Designing a minibinder against Immunity protein 8

How can a helical protein grip a surface where oily, polar and charged groups lie side by side? That is the problem posed by this site on Immunity protein 8 from Paenibacillaceae, formed from beta strands and nearby loops. Covering nonpolar groups is generally favorable, but any polar group cut off from water needs a new partner.

The target sequence, which may be one domain of the protein, is: MLIHKKEDYILIKPSLKFLGVAFPPDSDDDFWVVLSAEIGEEGSKGVDVFYFNLTTPKRLMYVLQNQKAVFKRGLIIVDKYDYETAKKIIQDIILECKGETWHEVRSNIMKYCMSEYGD

The starting binder, 92 residues long, is: MSEFENIDDKKLLNLMKKVYKRALDIPVEPIEYLIADLAIAHNRLFKAKEAGEDGKEEEKKLKKLRKAVKKSLKDKELTDLFNELEEYIDSQ

The binder meets the target mainly through its first two helices. All structures here are modeled, and the binding effects estimated from them have not been tested experimentally. Each variant changes the binder, building on the best design so far.

What happens with A36T, in helix 2? Predicted affinity rises, and the change is carried forward. Alanine rests against target V34, and threonine keeps that contact while binder E32 also settles against the valine. The slightly larger side chain may fill the space over the strand more snugly.

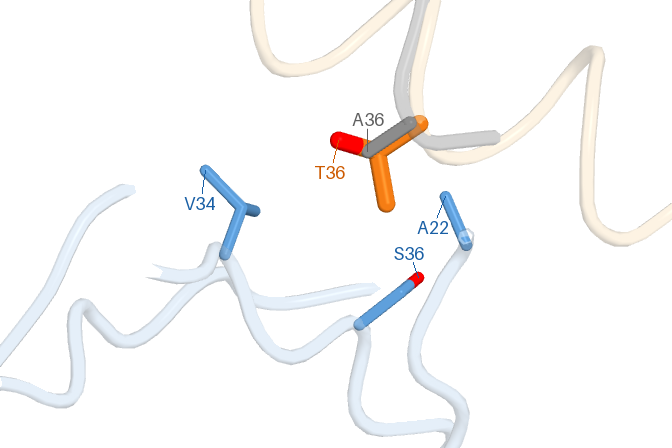
A36T near target A22, V34 and S36, with the old side chain in gray, the new one in orange and target residues in blue. In every panel, a dashed line is a polar contact in that particular model; the discussion ignores those that don't recur across predictions.

What does T36F do at the same position? It is predicted to be very damaging, so threonine stays. Where threonine sits against target V34, phenylalanine leaves the binder without a reliable modeled placement. Since alanine and threonine both fit, the ring is probably too bulky.

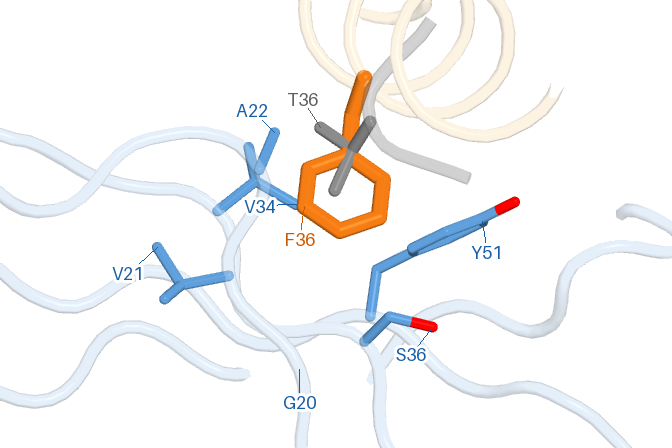
T36F with target G20, V21, A22, V34, S36 and Y51.

How does E32R, a charge reversal in helix 2, fare? It is predicted to be tolerated, with no gain, and is not kept. Glutamate forms a salt bridge with target K72, whereas arginine puts a like charge beside it. Arginine still touches target V34 and adds a hydrogen bond to target N53, while binder K21 pairs with target D26 and binder L24 meets target W32. These gains may offset the repulsion.

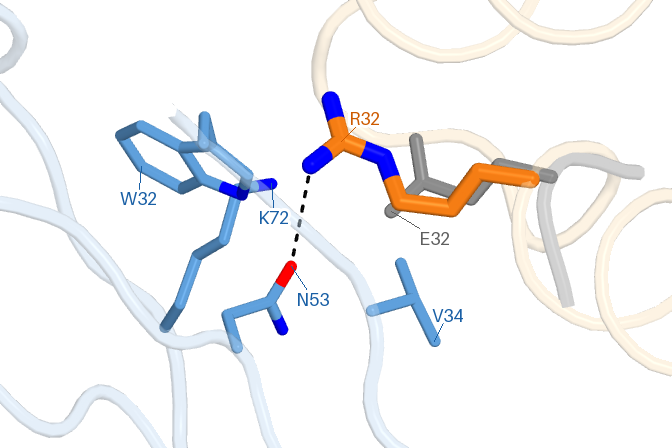
E32R with target W32, V34, N53 and K72.

What comes of M16L in helix 1? Predicted affinity is about the same, and methionine stays. Leucine only grazes target F23, the loop residue that methionine lies against. Elsewhere, binder A39 gains contact with that ring and binder E32 leaves target V34, in what appears to be an even trade.

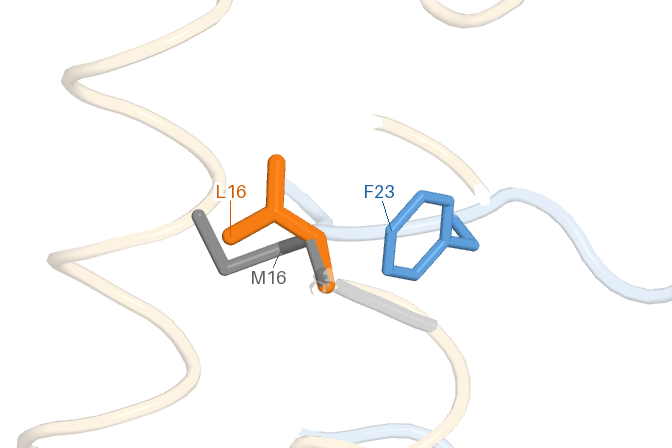
M16L beside target F23.

And what about M16I? This is predicted to be harmless but no improvement, so it is set aside. Isoleucine leans on target F23 as methionine does, suggesting that several nonpolar shapes serve here.

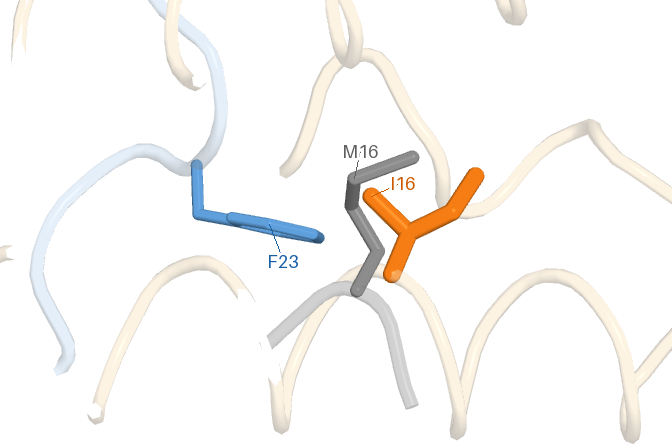
M16I beside target F23.

What is the effect of R44L in helix 2? Predicted affinity falls, and arginine is retained. Leucine preserves the contact with target F18 but cannot form arginine's salt bridge to target E38, a likely reason for the decline. Binder E29 also loses its pairing with target K72, and binder E32 its contact with target V34, although binder F4 now reaches target P24.

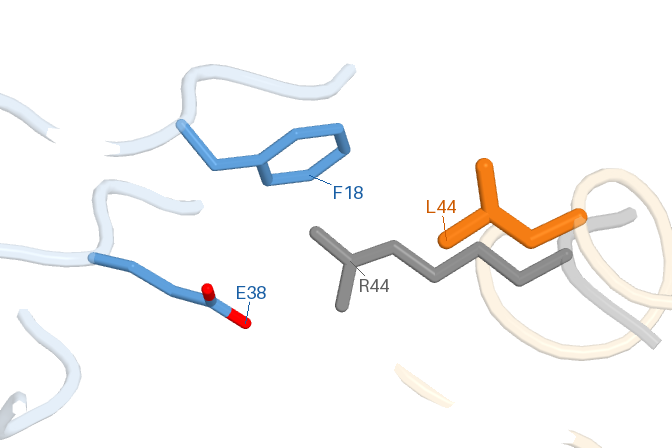
R44L with target F18 and E38.

How does the design respond to D37K in helix 2? The predicted effect is strongly negative, and the change is dropped. Aspartate hydrogen bonds to target S36 and Y51 and lies against the tyrosine ring. Although target E116 offers a negative charge nearby, the lysine variant yields no dependable complex. A long, positive side chain probably cannot reproduce those close polar contacts.

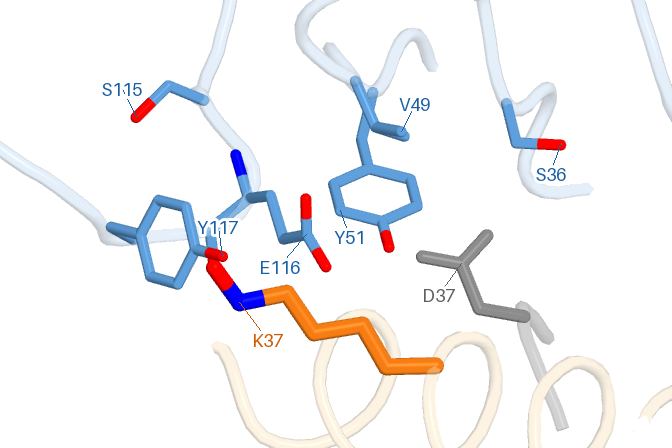
D37K with target S36, V49, Y51 and E116.

What do K47R and E50K do together in helix 2? Predicted affinity holds about level, and neither is adopted. These positions have no lasting contact with the target before or after, which is consistent with the outcome.

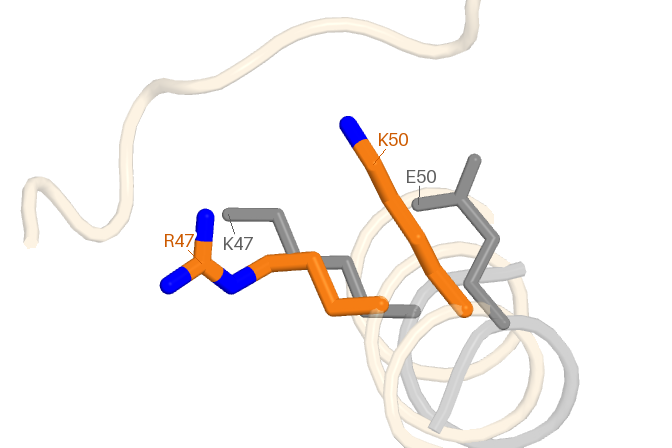
K47R and E50K, with no target residue near enough to draw.

What follows from pairing M16R with Y20R in helix 1? Predicted affinity falls steeply, and both are discarded. Binder M16 and Y20 cover target F23, with Y20 also touching target A22, but with the arginines the binder's position becomes uncertain. Charged groups probably suit this nonpolar loop poorly, though the variant does not separate their effects.

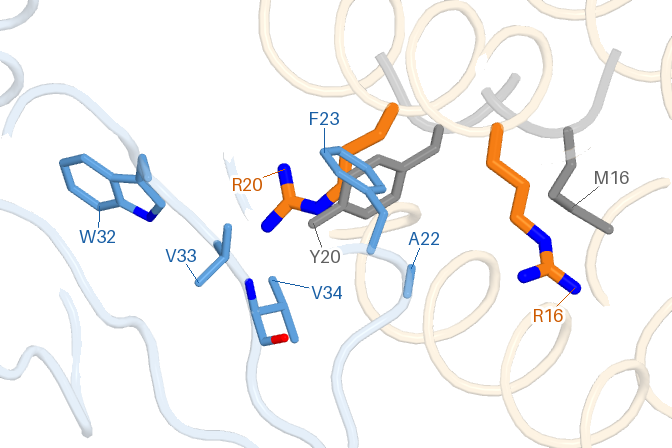
M16R and Y20R with target A22, F23, W32, V33 and V34.

How do K17P in helix 1 and Y33V in helix 2 fare together? They are predicted to be very harmful and are not kept. Binder K17 lies against target F23, while binder Y33 spans target V34, Y51 and M114 and hydrogen bonds to target N53. The variant has no trustworthy bound arrangement. Proline may disrupt the helix, and valine lacks tyrosine's reach, so either or both could be responsible.

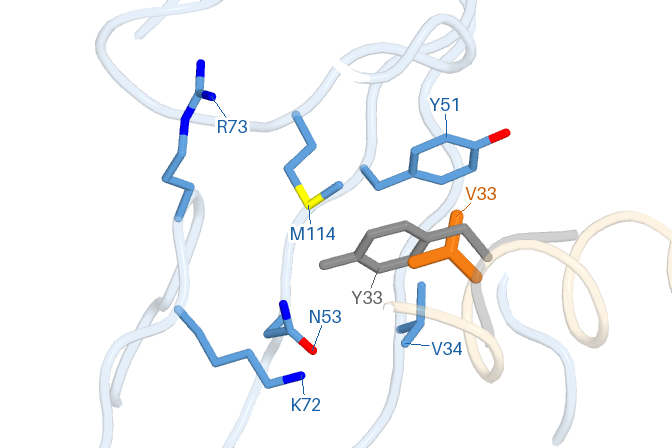
Y33V with target V34, Y51, N53 and M114.

What does Y33T do on its own? Predicted affinity falls, so tyrosine remains. Threonine still touches target Y51 but gives up target V34, M114 and the hydrogen bond to N53. The salt bridge from binder E29 to target K72 also disappears. A hydroxyl on a short side chain seems a poor substitute for one on a broad ring.

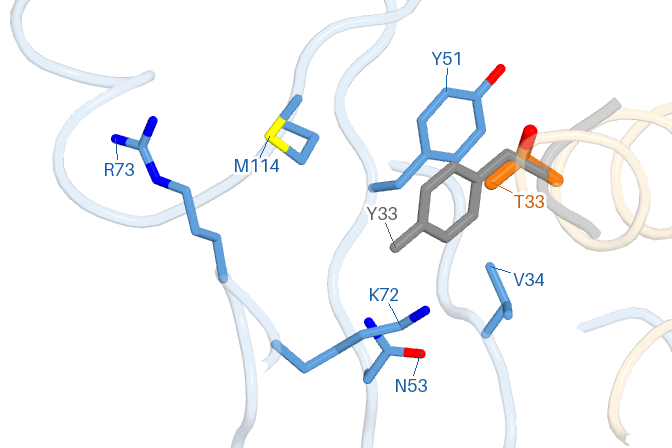
Y33T with target V34, Y51, N53 and M114.

Where does I40D, in helix 2, lead? It is predicted to be severely damaging, and isoleucine stays. Isoleucine covers target F18, G20 and V21, whereas the aspartate variant cannot be placed with confidence. Burying a carboxylate on this nonpolar patch would probably strip away its water with little in return.

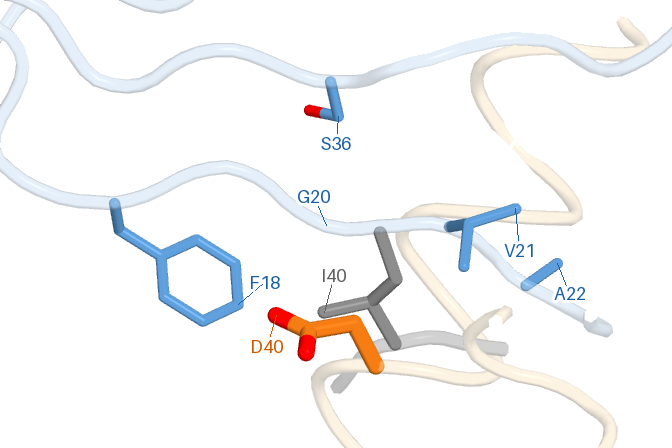
I40D, laid onto the earlier design's pose, with target F18, G20, V21, A22 and S36.

What happens when D37N swaps an acid for its amide? The predicted effect is negative, and aspartate is retained. Asparagine keeps the hydrogen bonds to target S36 and Y51 and removes the like charge near target E116, so the local contacts do not explain the decline. Farther away, binder I40 loses target V21, and the binder's first residues pick up target Y83, P24 and F18.

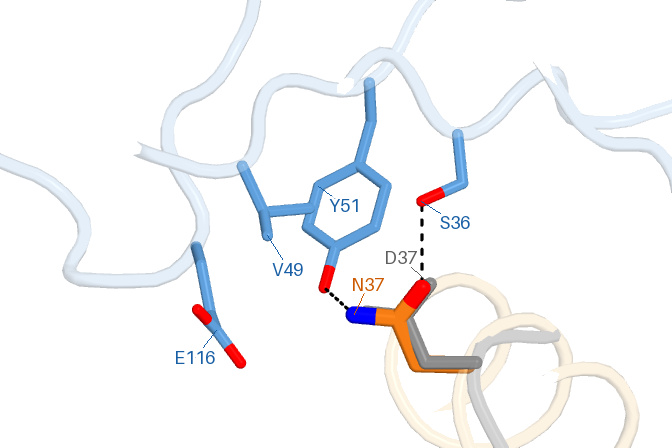
D37N with target S36, V49, Y51 and E116.

How does Y33E compare with the best design so far? Predicted affinity falls sharply, and the change is rejected. No convincing bound structure emerges. Glutamate lacks the ring that covers target V34, Y51 and M114, and its charge probably adds a penalty among those side chains.

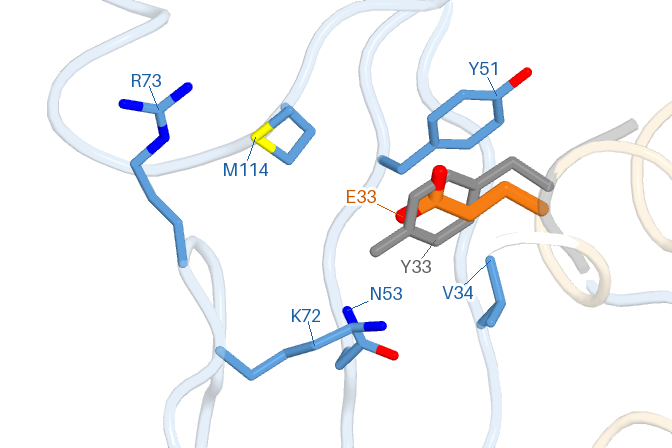
Y33E with target V34, Y51, N53 and M114.

What is the result of Y20Q in helix 1? It is predicted to be harmful and is left behind. Glutamine maintains tyrosine's contact with target F23 but loses target A22, and binder E29 no longer pairs with target K72. The aromatic ring appears to cover this loop better than a slender polar chain.

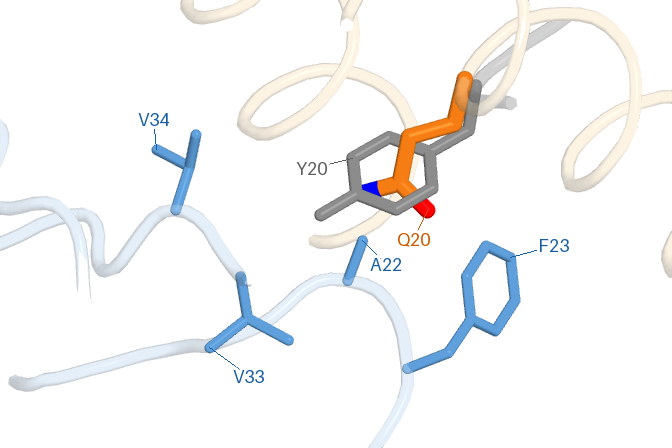
Y20Q with target A22, F23, V33 and V34.

What about V28D, in the loop before helix 2, combined with F46H within that helix? The pair is predicted to be advantageous, and both join the best design so far. Neither position steadily touches the target before or after, so contacts do not explain the gain. Both become more polar, but neither change can be credited alone.

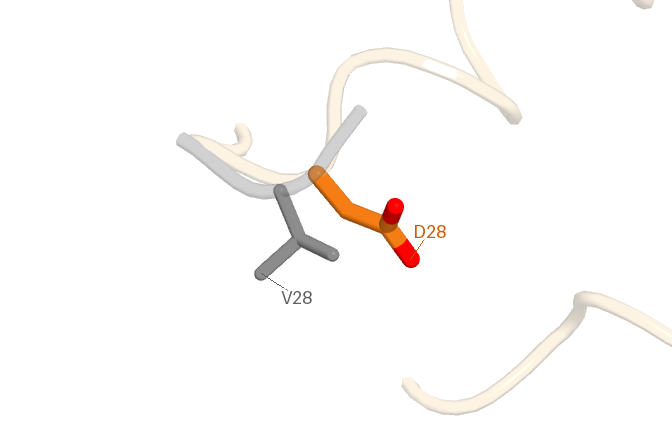
V28D, with no target residue close enough to show.

How do Y33S and A39L act together in helix 2? Their predicted effect is strongly negative, and neither is kept. Of tyrosine's partners, serine retains only target Y51, while leucine touches target A22 just as alanine does. Binder Y20 also loses a hydrogen bond to the backbone of target V34. The missing ring is a plausible cause, but the larger leucine may contribute.

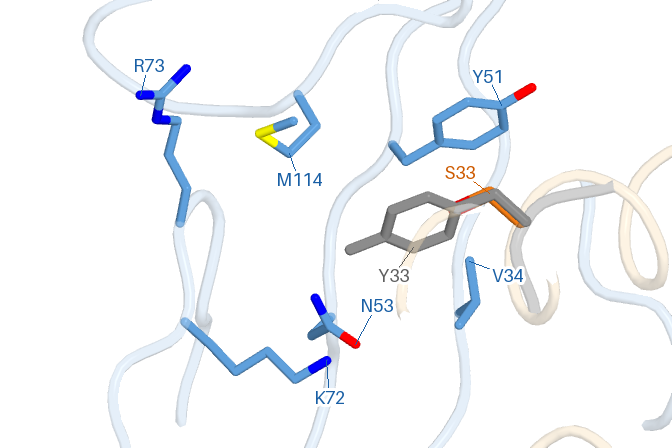
Y33S with target V34, Y51, N53 and M114.

What does L24Q do in helix 1? It is predicted to be helpful and is carried forward. Leucine only brushes target W32 and V34, whereas glutamine hydrogen bonds to the backbone of target W32. This bond may outweigh the accompanying losses, which are binder Y20's hydrogen bond to the target V34 backbone and binder E32's salt bridge with target K72.

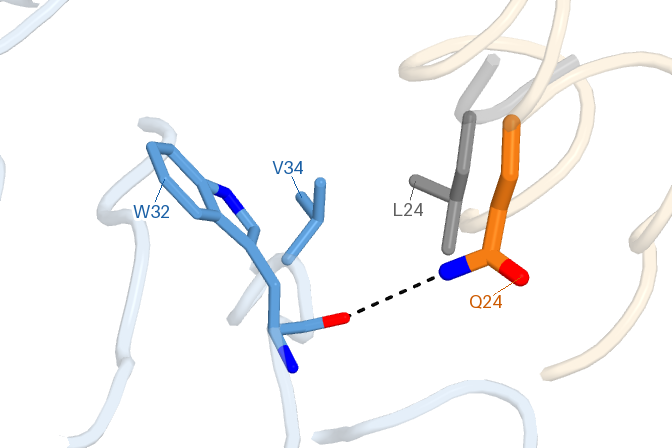
L24Q with target W32 and V34.

What comes of S2T, near the binder's N terminus, together with Y33I? Predicted affinity falls, and both are dropped. Position 2 has no persistent target contact with either side chain. Isoleucine at 33 touches target Y51 but loses target V34, M114 and N53. That loss is the likelier cause, given the result for Y33T, although it is not isolated here.

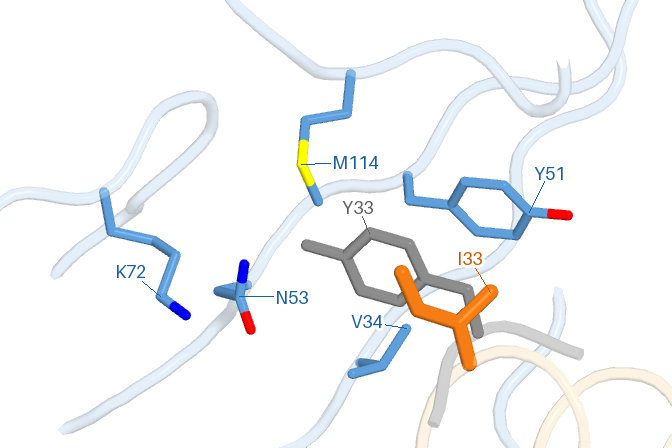
Y33I with target V34, Y51, N53, K72 and M114.

Which design comes out best overall? It is the one carrying A36T, V28D, F46H and L24Q, with a confidently modeled interface and a predicted affinity far above that of the start.

Its sequence is: MSEFENIDDKKLLNLMKKVYKRAQDIPDEPIEYLITDLAIAHNRLHKAKEAGEDGKEEEKKLKKLRKAVKKSLKDKELTDLFNELEEYIDSQ

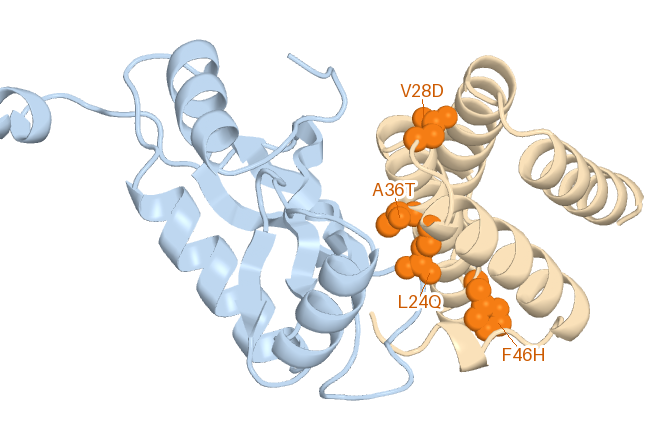
The final complex, with the target in pale blue, the binder in pale orange and the side chains that differ from the start as orange spheres.

What, then, does this target want from a binder? Along helix 2, the predictions favor tyrosine at 33 to span target V34, Y51 and M114 and bond to N53, and a compact threonine at 36 over target V34. They prefer aspartate at 37 for target S36 and Y51, even over its amide. They also favor nonpolar isoleucine at 40 against target F18, G20 and V21, and arginine at 44 to pair with target E38.

On helix 1, the predictions favor an aromatic residue at 20 over target A22 and F23, and glutamine at 24 to reach the target W32 backbone. Binder position 16 accepts methionine, leucine or isoleucine, and position 32 accepts either charge. Away from the interface, binder D28 and H46 are favored as a pair. The changes to avoid, by these predictions, are a bulky ring at 36, a smaller or charged replacement for tyrosine at 20 or 33, a positive charge at 37, an acid at 40 and loss of the positive charge at 44.